The starting design is a nanobody modelled against a largely helical face of Cmr5, a CRISPR type III-B/RAMP module-associated protein from Tistrella. However plausible they look, all structures and binding effects here are computed, not measured.

Target sequence: MTTTPSLDMLRAKHAYEAVKTVTGAQLVDYKRAARQMPARVLTNGIGQALAMLMRDGADQAKPDEASKLLCCHLTRWLTDGATPHPFRLAAGEALIEQLIAGNQELFVWMQRETLAYLGWLKTFAEAGISAGEGGADEGK

Starting nanobody: QLQLVESGGGLVQAGGSMRLSCAASGSISDYLVGWHRQAPGKQRELVAAIYEELTLYDDSVKGRFTISRDNTKNTVYLQMNSLKVEDTAVYYCARPASPSSSTWYWGQGTQVTVSS

Backbone model:
């Protein structure tokens, strides 16, 4: 009997590999960005939340590397061709164009999927994969 | 309140093997469970994790350590082979309260010491 990986297993695996790319020097800021992003998505919607993340990462005076990494990780998951996503989306600037041109079904899917994937990013970032920071549970 | 209790640690010579167990007071079947370690003077790091059929390993232990579980016993195992002195640490099992939670349930830890 063959077992097909669940979508949530695929999210977890991709998130683990993504967080492994975060260096120890970046981890504190990455965790902060990952903690803040769900609220931004829920308050502003996925489109504005991604735009805010891209803007923070591209700030010429003081670019936020954590926002850049998080944006990269989220967009890579949403556009991953090997995962059976119901939409085939192109990354980069084309992602924003596709969201603007897309229907409500795409918007709802992208928002729900981003929140689910963020849960795994937070889990692995809090586990201290790249920096071994698991003991810093901040009074929890 | 979930409780996690590690056992199986001790002293072993380099190249040896050891199996750790993590007994949970409640269900682990739908949750990520991780083995973490903290060496003296270092920060705690994730070594291996299991979620459904997915197993994940830090590069430093891949091929030498195997994580597994028995859901009927609410127990997670870490089989450690080809042990190195640098594997010396206190080993903890842990489970997040949920996939999106920053709250973790931790065990008390079990010492693993690898002598040269």
């Amino acid at each position: 009997m063959t077992t097909t990986p669940s979508l949530d297993m695929l999210r977890a695996k991709h998130a683990y590999e993504a967080v492994k790319t975060v260096t120890g020097a970046q981890l504190v800021d990455y965790k902060r960005a990952a903690r803040q992003m769900p609220a931004r998505v829920l308050t502003n919607g996925i489109g504005q939340a991604l735009a805010m993340l891209m803007r923070d990462g591209a700030d010429q005076a003081k670019p936020d590397e954590a926002s850049k990494l998080l944006c990269c990780h989220l967009t890579r998951w949403l556009t991953d061709g090997a995962t059976p996503h119901p939409f085939r989306l192109a990354a980069g600037e084309a992602l924003i164009e596709q969201l603007i041109a897309g229907n409500q079904e795409l918007f709802v899917w992208m928002q729900r999927e981003t929140l689910a994937y963020l849960g795994w990013l937070k889990t692995f970032a809090e586990a201290g994969i790249s920096a071994g920071e698991g003991g810093a549970d901040e009074g929890k | 309140q979930l409780q996690l209790v590690e056992s199986g640690g001790g002293l072993v010579q380099a190249g040896g093997s050891m199996r750790l167990s993590c007994a949970a007071s409640g269900s682990i079947s739908d949750y990520l469970v991780g083995w973490h370690r903290q060496a003296p003077g270092k920060q705690r790091e994730l070594v291996a994790a299991i979620y459904e059929e997915l197993t994940l390993y830090d590069d430093s232990v891949k091929g030498r350590f195997t994580i597994s579980r028995d859901n009927t016993k609410n127990t997670v195992y870490l089989q450690m082979n080809s042990l190195k002195v640098e594997d010396t640490a206190v080993y903890y099992c842990a489970r997040p309260a949920s996939p999106s939670s920053s709250t973790w349930y931790w065990g008390q830890g079990t010492q693993v010491t690898v002598s040269s």

Numbering runs sequentially along each chain rather than by an antibody scheme, and residues belong to the nanobody unless marked as the target's.

CDR2 lies along the target's N-terminal stretch, from Ser6 to Tyr16, while CDR3 meets the target's Lys122, Thr123, Glu126 and Ala127. Leu32 of CDR1 rests against target Trp120 and Phe124. The framework also takes part: His36 and Leu46 touch target Ala127, and Asp59 forms a salt bridge with target Lys20. Each round compares one swap with the running best, initially this design.

Problem: How does p.Tyr51Phe, which removes a hydroxyl from CDR2, affect the design?

Solution: It ranks worse, so Tyr51 stays. The tyrosine hydrogen-bonds to target Asp8 and nestles against that residue and target Met9 and Trp120. Phenylalanine cannot make this side-chain bond, a likely cause of the decline, though the variant cannot be placed reliably enough to check.

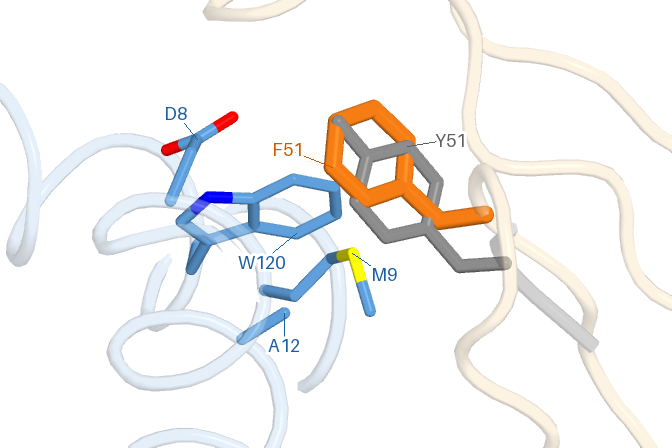
The p.Tyr51Phe swap beside target Asp8, Met9, Ala12 and Trp120, with the old side chain gray, the new one orange and target residues blue. Throughout, dashed lines are the polar contacts of just the one model drawn; only those that persist from model to model count as bonds in the text.

Problem: What about a small polar amide there, with p.Tyr51Asn?

Solution: This too is expected to hurt, and is dropped. No trustworthy binding arrangement emerges. Asparagine can donate hydrogen bonds, but probably lacks the reach and surface that let tyrosine engage target Asp8, Met9 and Trp120 together.

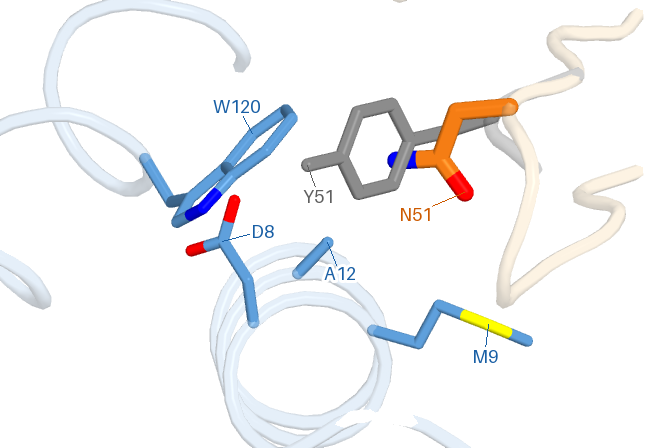
The p.Tyr51Asn variant laid onto the earlier pose, with target Asp8, Met9, Ala12 and Trp120.

Problem: What happens when p.Ser100Phe puts an aromatic ring in CDR3?

Solution: The modelled interaction gets stronger, making this the running best. Phe100 keeps serine's backbone hydrogen bond to target Lys122 and settles over target Gly119, where the absence of a side chain plausibly leaves room for a ring. The gain comes despite losses elsewhere: Leu46 leaves target Ala127, Glu52 loses its hydrogen bond to target Ser6, and Glu53 loosens from target Met9.

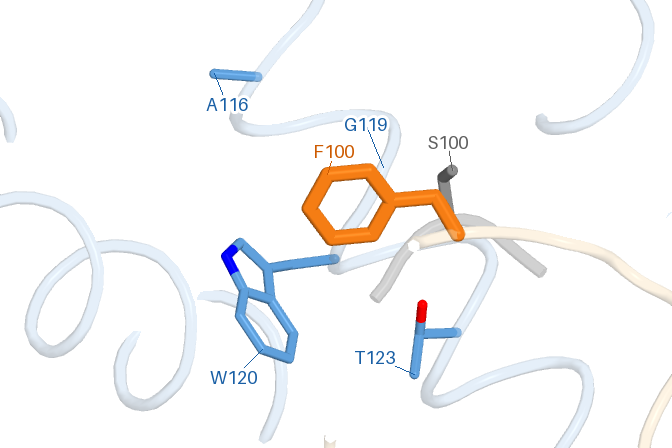
The p.Ser100Phe swap with target Ala116, Gly119, Trp120 and Thr123.

Problem: How does p.Glu52Phe, trading a CDR2 acid for a hydrophobic ring, fare?

Solution: It scores far above the running best and replaces it. Glu52 lies against target Met9, whereas Phe52 only grazes it in this model, so the contacts do not explain so large a gain. One possibility is that an uncharged side chain avoids the cost of stripping water from a carboxylate beside a nonpolar methionine.

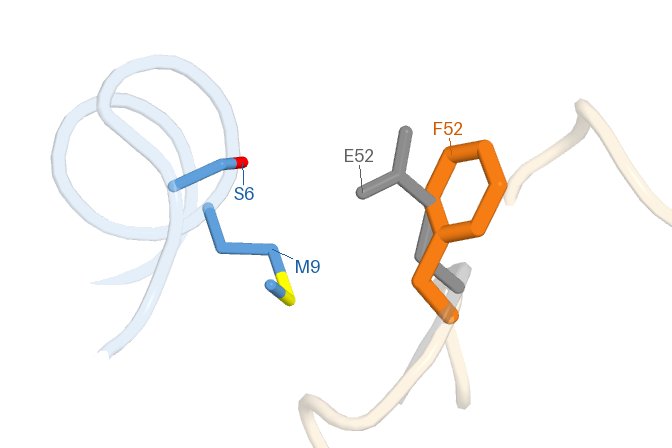
The p.Glu52Phe swap near target Ser6 and Met9.

Problem: What does a negative charge do in CDR2 when introduced by p.Tyr51Asp?

Solution: It is predicted to diminish binding greatly, and Tyr51 remains. The variant has no dependable placement, so the cause must be inferred. Aspartate gives up the ring that meets target Met9 and Trp120, and may repel target Asp8, tyrosine's hydrogen-bond partner.

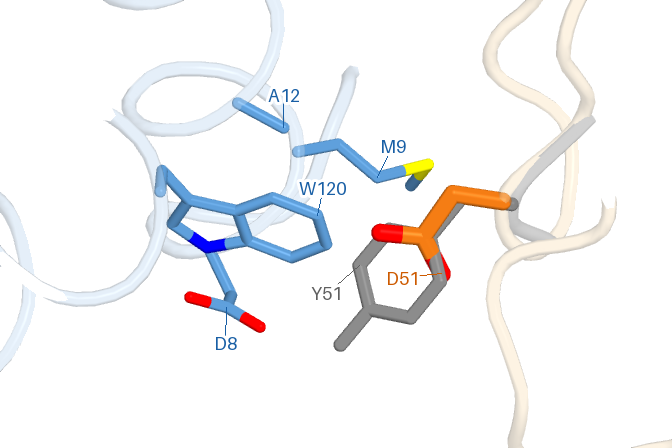
The p.Tyr51Asp variant laid onto the earlier pose, with target Asp8, Met9, Ala12 and Trp120.

Problem: Where does p.Pro99Arg, in CDR3, leave the design?

Solution: It ranks better and becomes the running best. By this round Pro99 has no consistent target contact, while the long, positive Arg99 forms a salt bridge with target Asp8. Phe100 also gains contact with target Ala116. These additions apparently outweigh any repulsion from target Arg11, which is close to the new arginine.

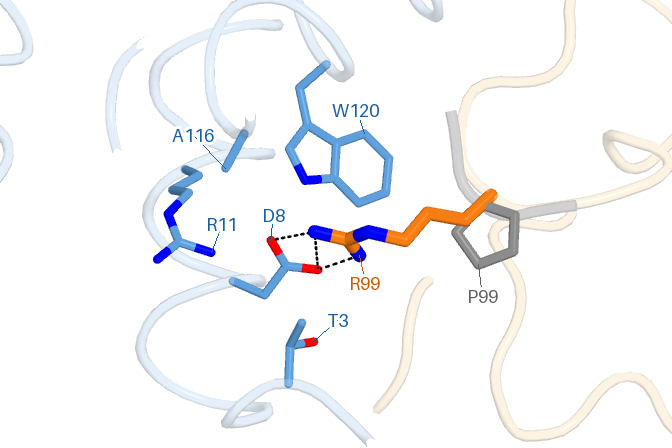
The p.Pro99Arg swap among target Thr3, Asp8, Arg11, Ala116 and Trp120.

Problem: How does CDR3 respond to p.Ser102Asn, one polar residue for another?

Solution: The modelled interaction gets weaker, so serine is kept. In the running best, Ser102 hydrogen-bonds to target Lys122 and Glu126. Asn102 merely brushes these and target Arg35, and Phe100 loses touch with target Ala116. The larger amide seems unable to reproduce the bonding geometry of the short hydroxyl.

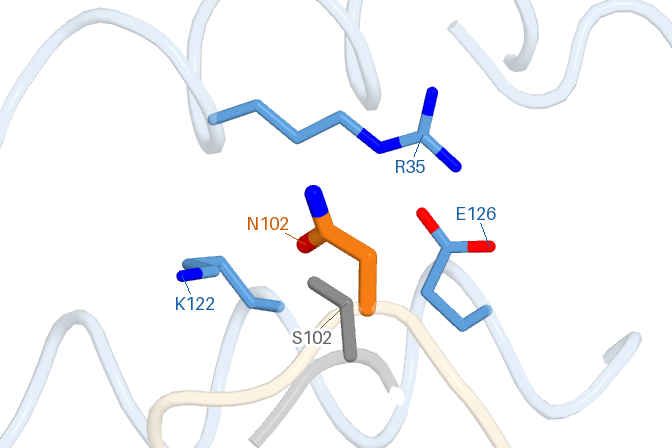
The p.Ser102Asn swap with target Arg35, Lys122 and Glu126.

Problem: What follows from adding a hydroxyl in CDR2 through p.Phe52Tyr?

Solution: The design ranks about the same, and Phe52 stays. Phenylalanine now rests against target Pro5 and Met9, while tyrosine retains only the methionine contact. Neither the extra hydroxyl nor the proline contact appears decisive.

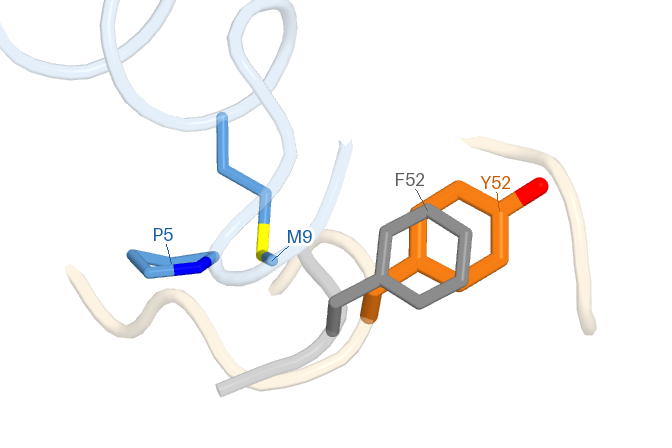
The p.Phe52Tyr swap beside target Pro5 and Met9.

Problem: What is the effect of making CDR2 more polar with p.Leu54Gln?

Solution: The swap is expected to hurt severely and is discarded. Leu54 fits against target Met9, Ala12 and Lys13, along one side of a helix, whereas the glutamine variant's position on the target is uncertain. That surface, including the lysine's hydrocarbon stem, probably suits a nonpolar partner better than an amide needing hydrogen bonds.

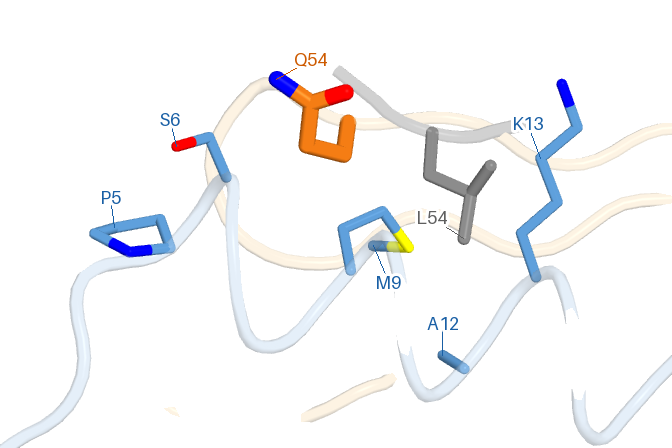
The p.Leu54Gln swap with target Pro5, Ser6, Met9, Ala12 and Lys13.

Problem: How does p.Glu53Met, which removes another CDR2 acid, compare?

Solution: It scores below the running best, leaving Glu53 in place. Both side chains only skim target Met9, so local contacts offer little explanation. The cost may be indirect, since Phe100 loses its contact with target Ala116 and its backbone hydrogen bond to target Lys122.

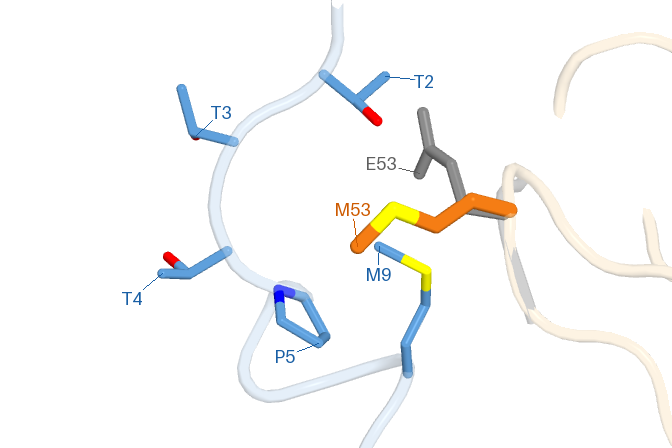
The p.Glu53Met swap near target Thr2, Thr3, Thr4, Pro5 and Met9.

Problem: What comes of p.Thr103Leu, a more hydrophobic choice in CDR3?

Solution: Predicted binding is essentially unchanged, and Thr103 is retained. Neither residue makes lasting contact with the target, so the added nonpolar surface presumably has nothing there to cover.

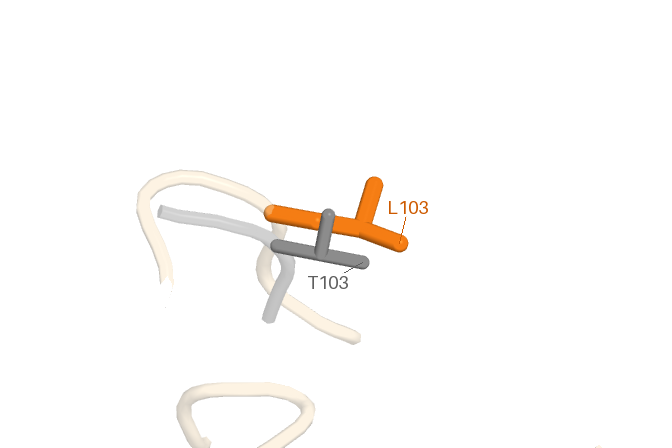
The p.Thr103Leu swap, with no target residue close enough to draw.

Problem: What if p.Phe52Val replaces a CDR2 ring with a small branched side chain?

Solution: It scores about level with the running best and is not adopted. Val52 keeps the contact with target Met9 but not target Pro5, while framework Gln43 picks up target Glu138. The similar results for phenylalanine, tyrosine and valine suggest that replacing glutamate with something uncharged and fairly hydrophobic matters more than having a ring.

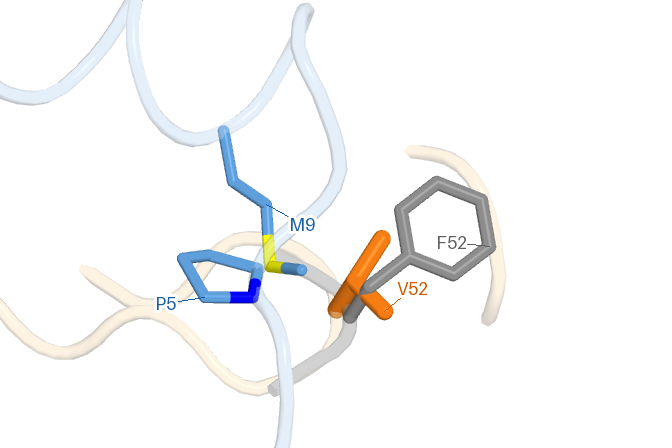
The p.Phe52Val swap beside target Pro5 and Met9.

Problem: How does shortening a CDR2 side chain with p.Leu56Ala turn out?

Solution: The modelled interaction gets much weaker, so Leu56 stays. Leucine spans target Tyr16 and Phe124, but alanine reaches only the former. Leu54 also loses target Lys13, and the backbone hydrogen bonds linking Tyr57 and Asp58 to target Tyr16 disappear. Leucine's bulk may therefore keep this whole stretch seated.

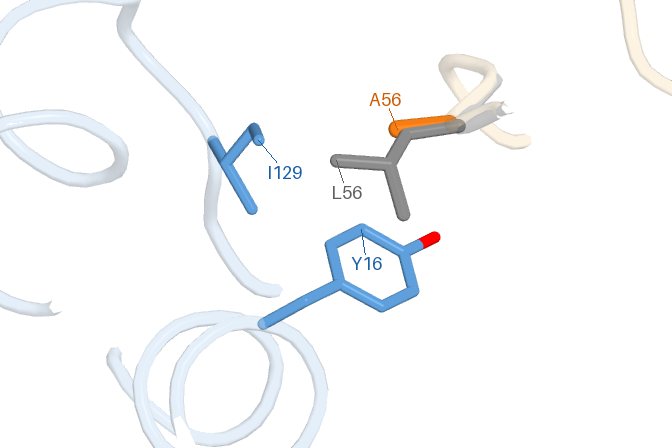
The p.Leu56Ala swap, with the old binder laid onto the new pose beside target Tyr16 and Ile129.

Problem: What does deleting a CDR1 side chain through p.Asp30Gly do?

Solution: It is expected neither to help nor to hurt appreciably, and Asp30 remains. Position 30 has no persistent target partner in either version. Gln43 gains a contact with target Glu133, without evident benefit.

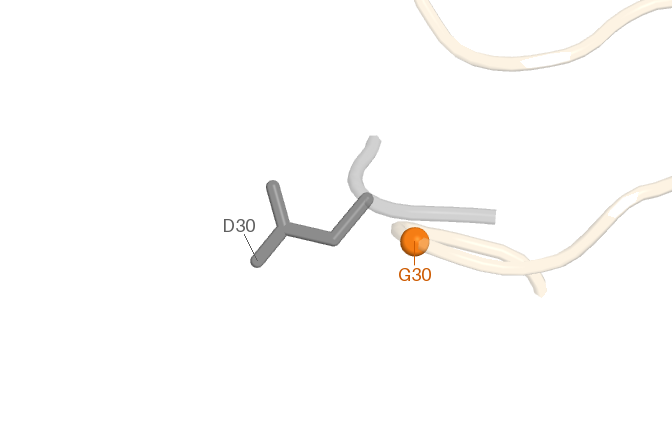
The p.Asp30Gly swap, with no target residue near enough to show.

Problem: How does p.Leu32Ile, which shifts a side-chain branch in CDR1, rank?

Solution: It ranks roughly equal, so the running best keeps Leu32. Both isomers lean against target Trp120 and Phe124, suggesting that this aromatic patch accepts either hydrophobic shape.

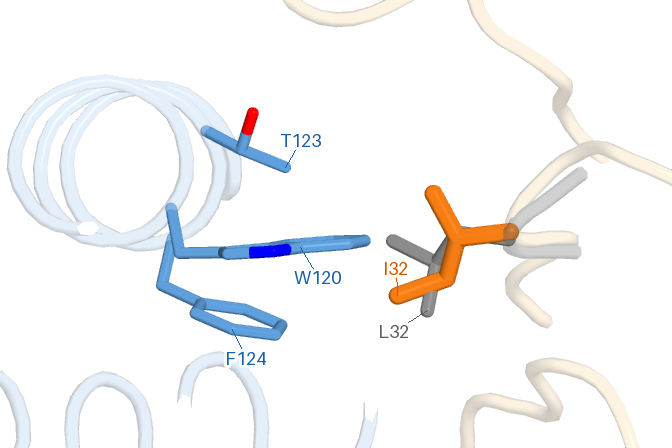
The p.Leu32Ile swap with target Trp120, Thr123 and Phe124.

The overall best carries p.Glu52Phe + p.Pro99Arg + p.Ser100Phe. It ranks far better than the start, and its interface is predicted with confidence.

Final nanobody: QLQLVESGGGLVQAGGSMRLSCAASGSISDYLVGWHRQAPGKQRELVAAIYFELTLYDDSVKGRFTISRDNTKNTVYLQMNSLKVEDTAVYYCARPASRFSSTWYWGQGTQVTVSS

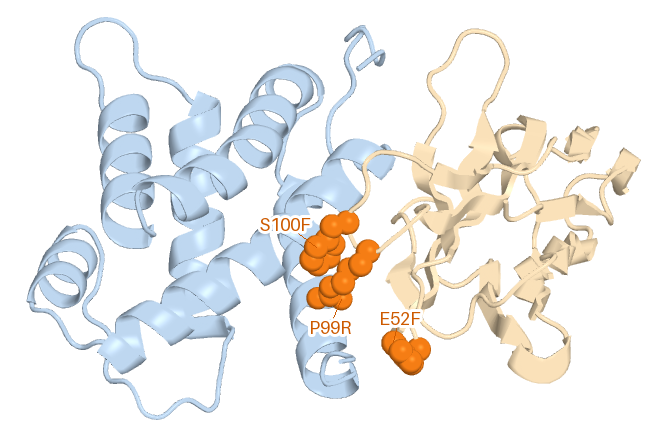
The whole final complex, with the target pale blue, the nanobody pale orange and the side chains that differ from the start as orange spheres.

Against this target, the predictions favor a hydrophobic CDR2 surface supported by well-placed polar bonds. Tyr51 appears to need both its ring and its hydroxyl, for target Met9, Trp120 and Asp8. Positions 54 and 56 are best served by leucine among the residues tried, covering the target's N-terminal helix and reaching its Phe124. Position 52 accepts varied uncharged, largely nonpolar side chains, and position 32 takes leucine or isoleucine.

In CDR3, the models prefer arginine at 99 to pair with target Asp8, phenylalanine at 100 over target Ala116, Gly119 and Trp120, and a compact serine at 102 for target Lys122 and Glu126. The swaps tried at 30 and 103, which lack steady contacts, offer no predicted gain. The predictions argue against an acid at 51 or 52, an amide at 51, 54 or 102, methionine at 53, and trimming Leu56 to alanine.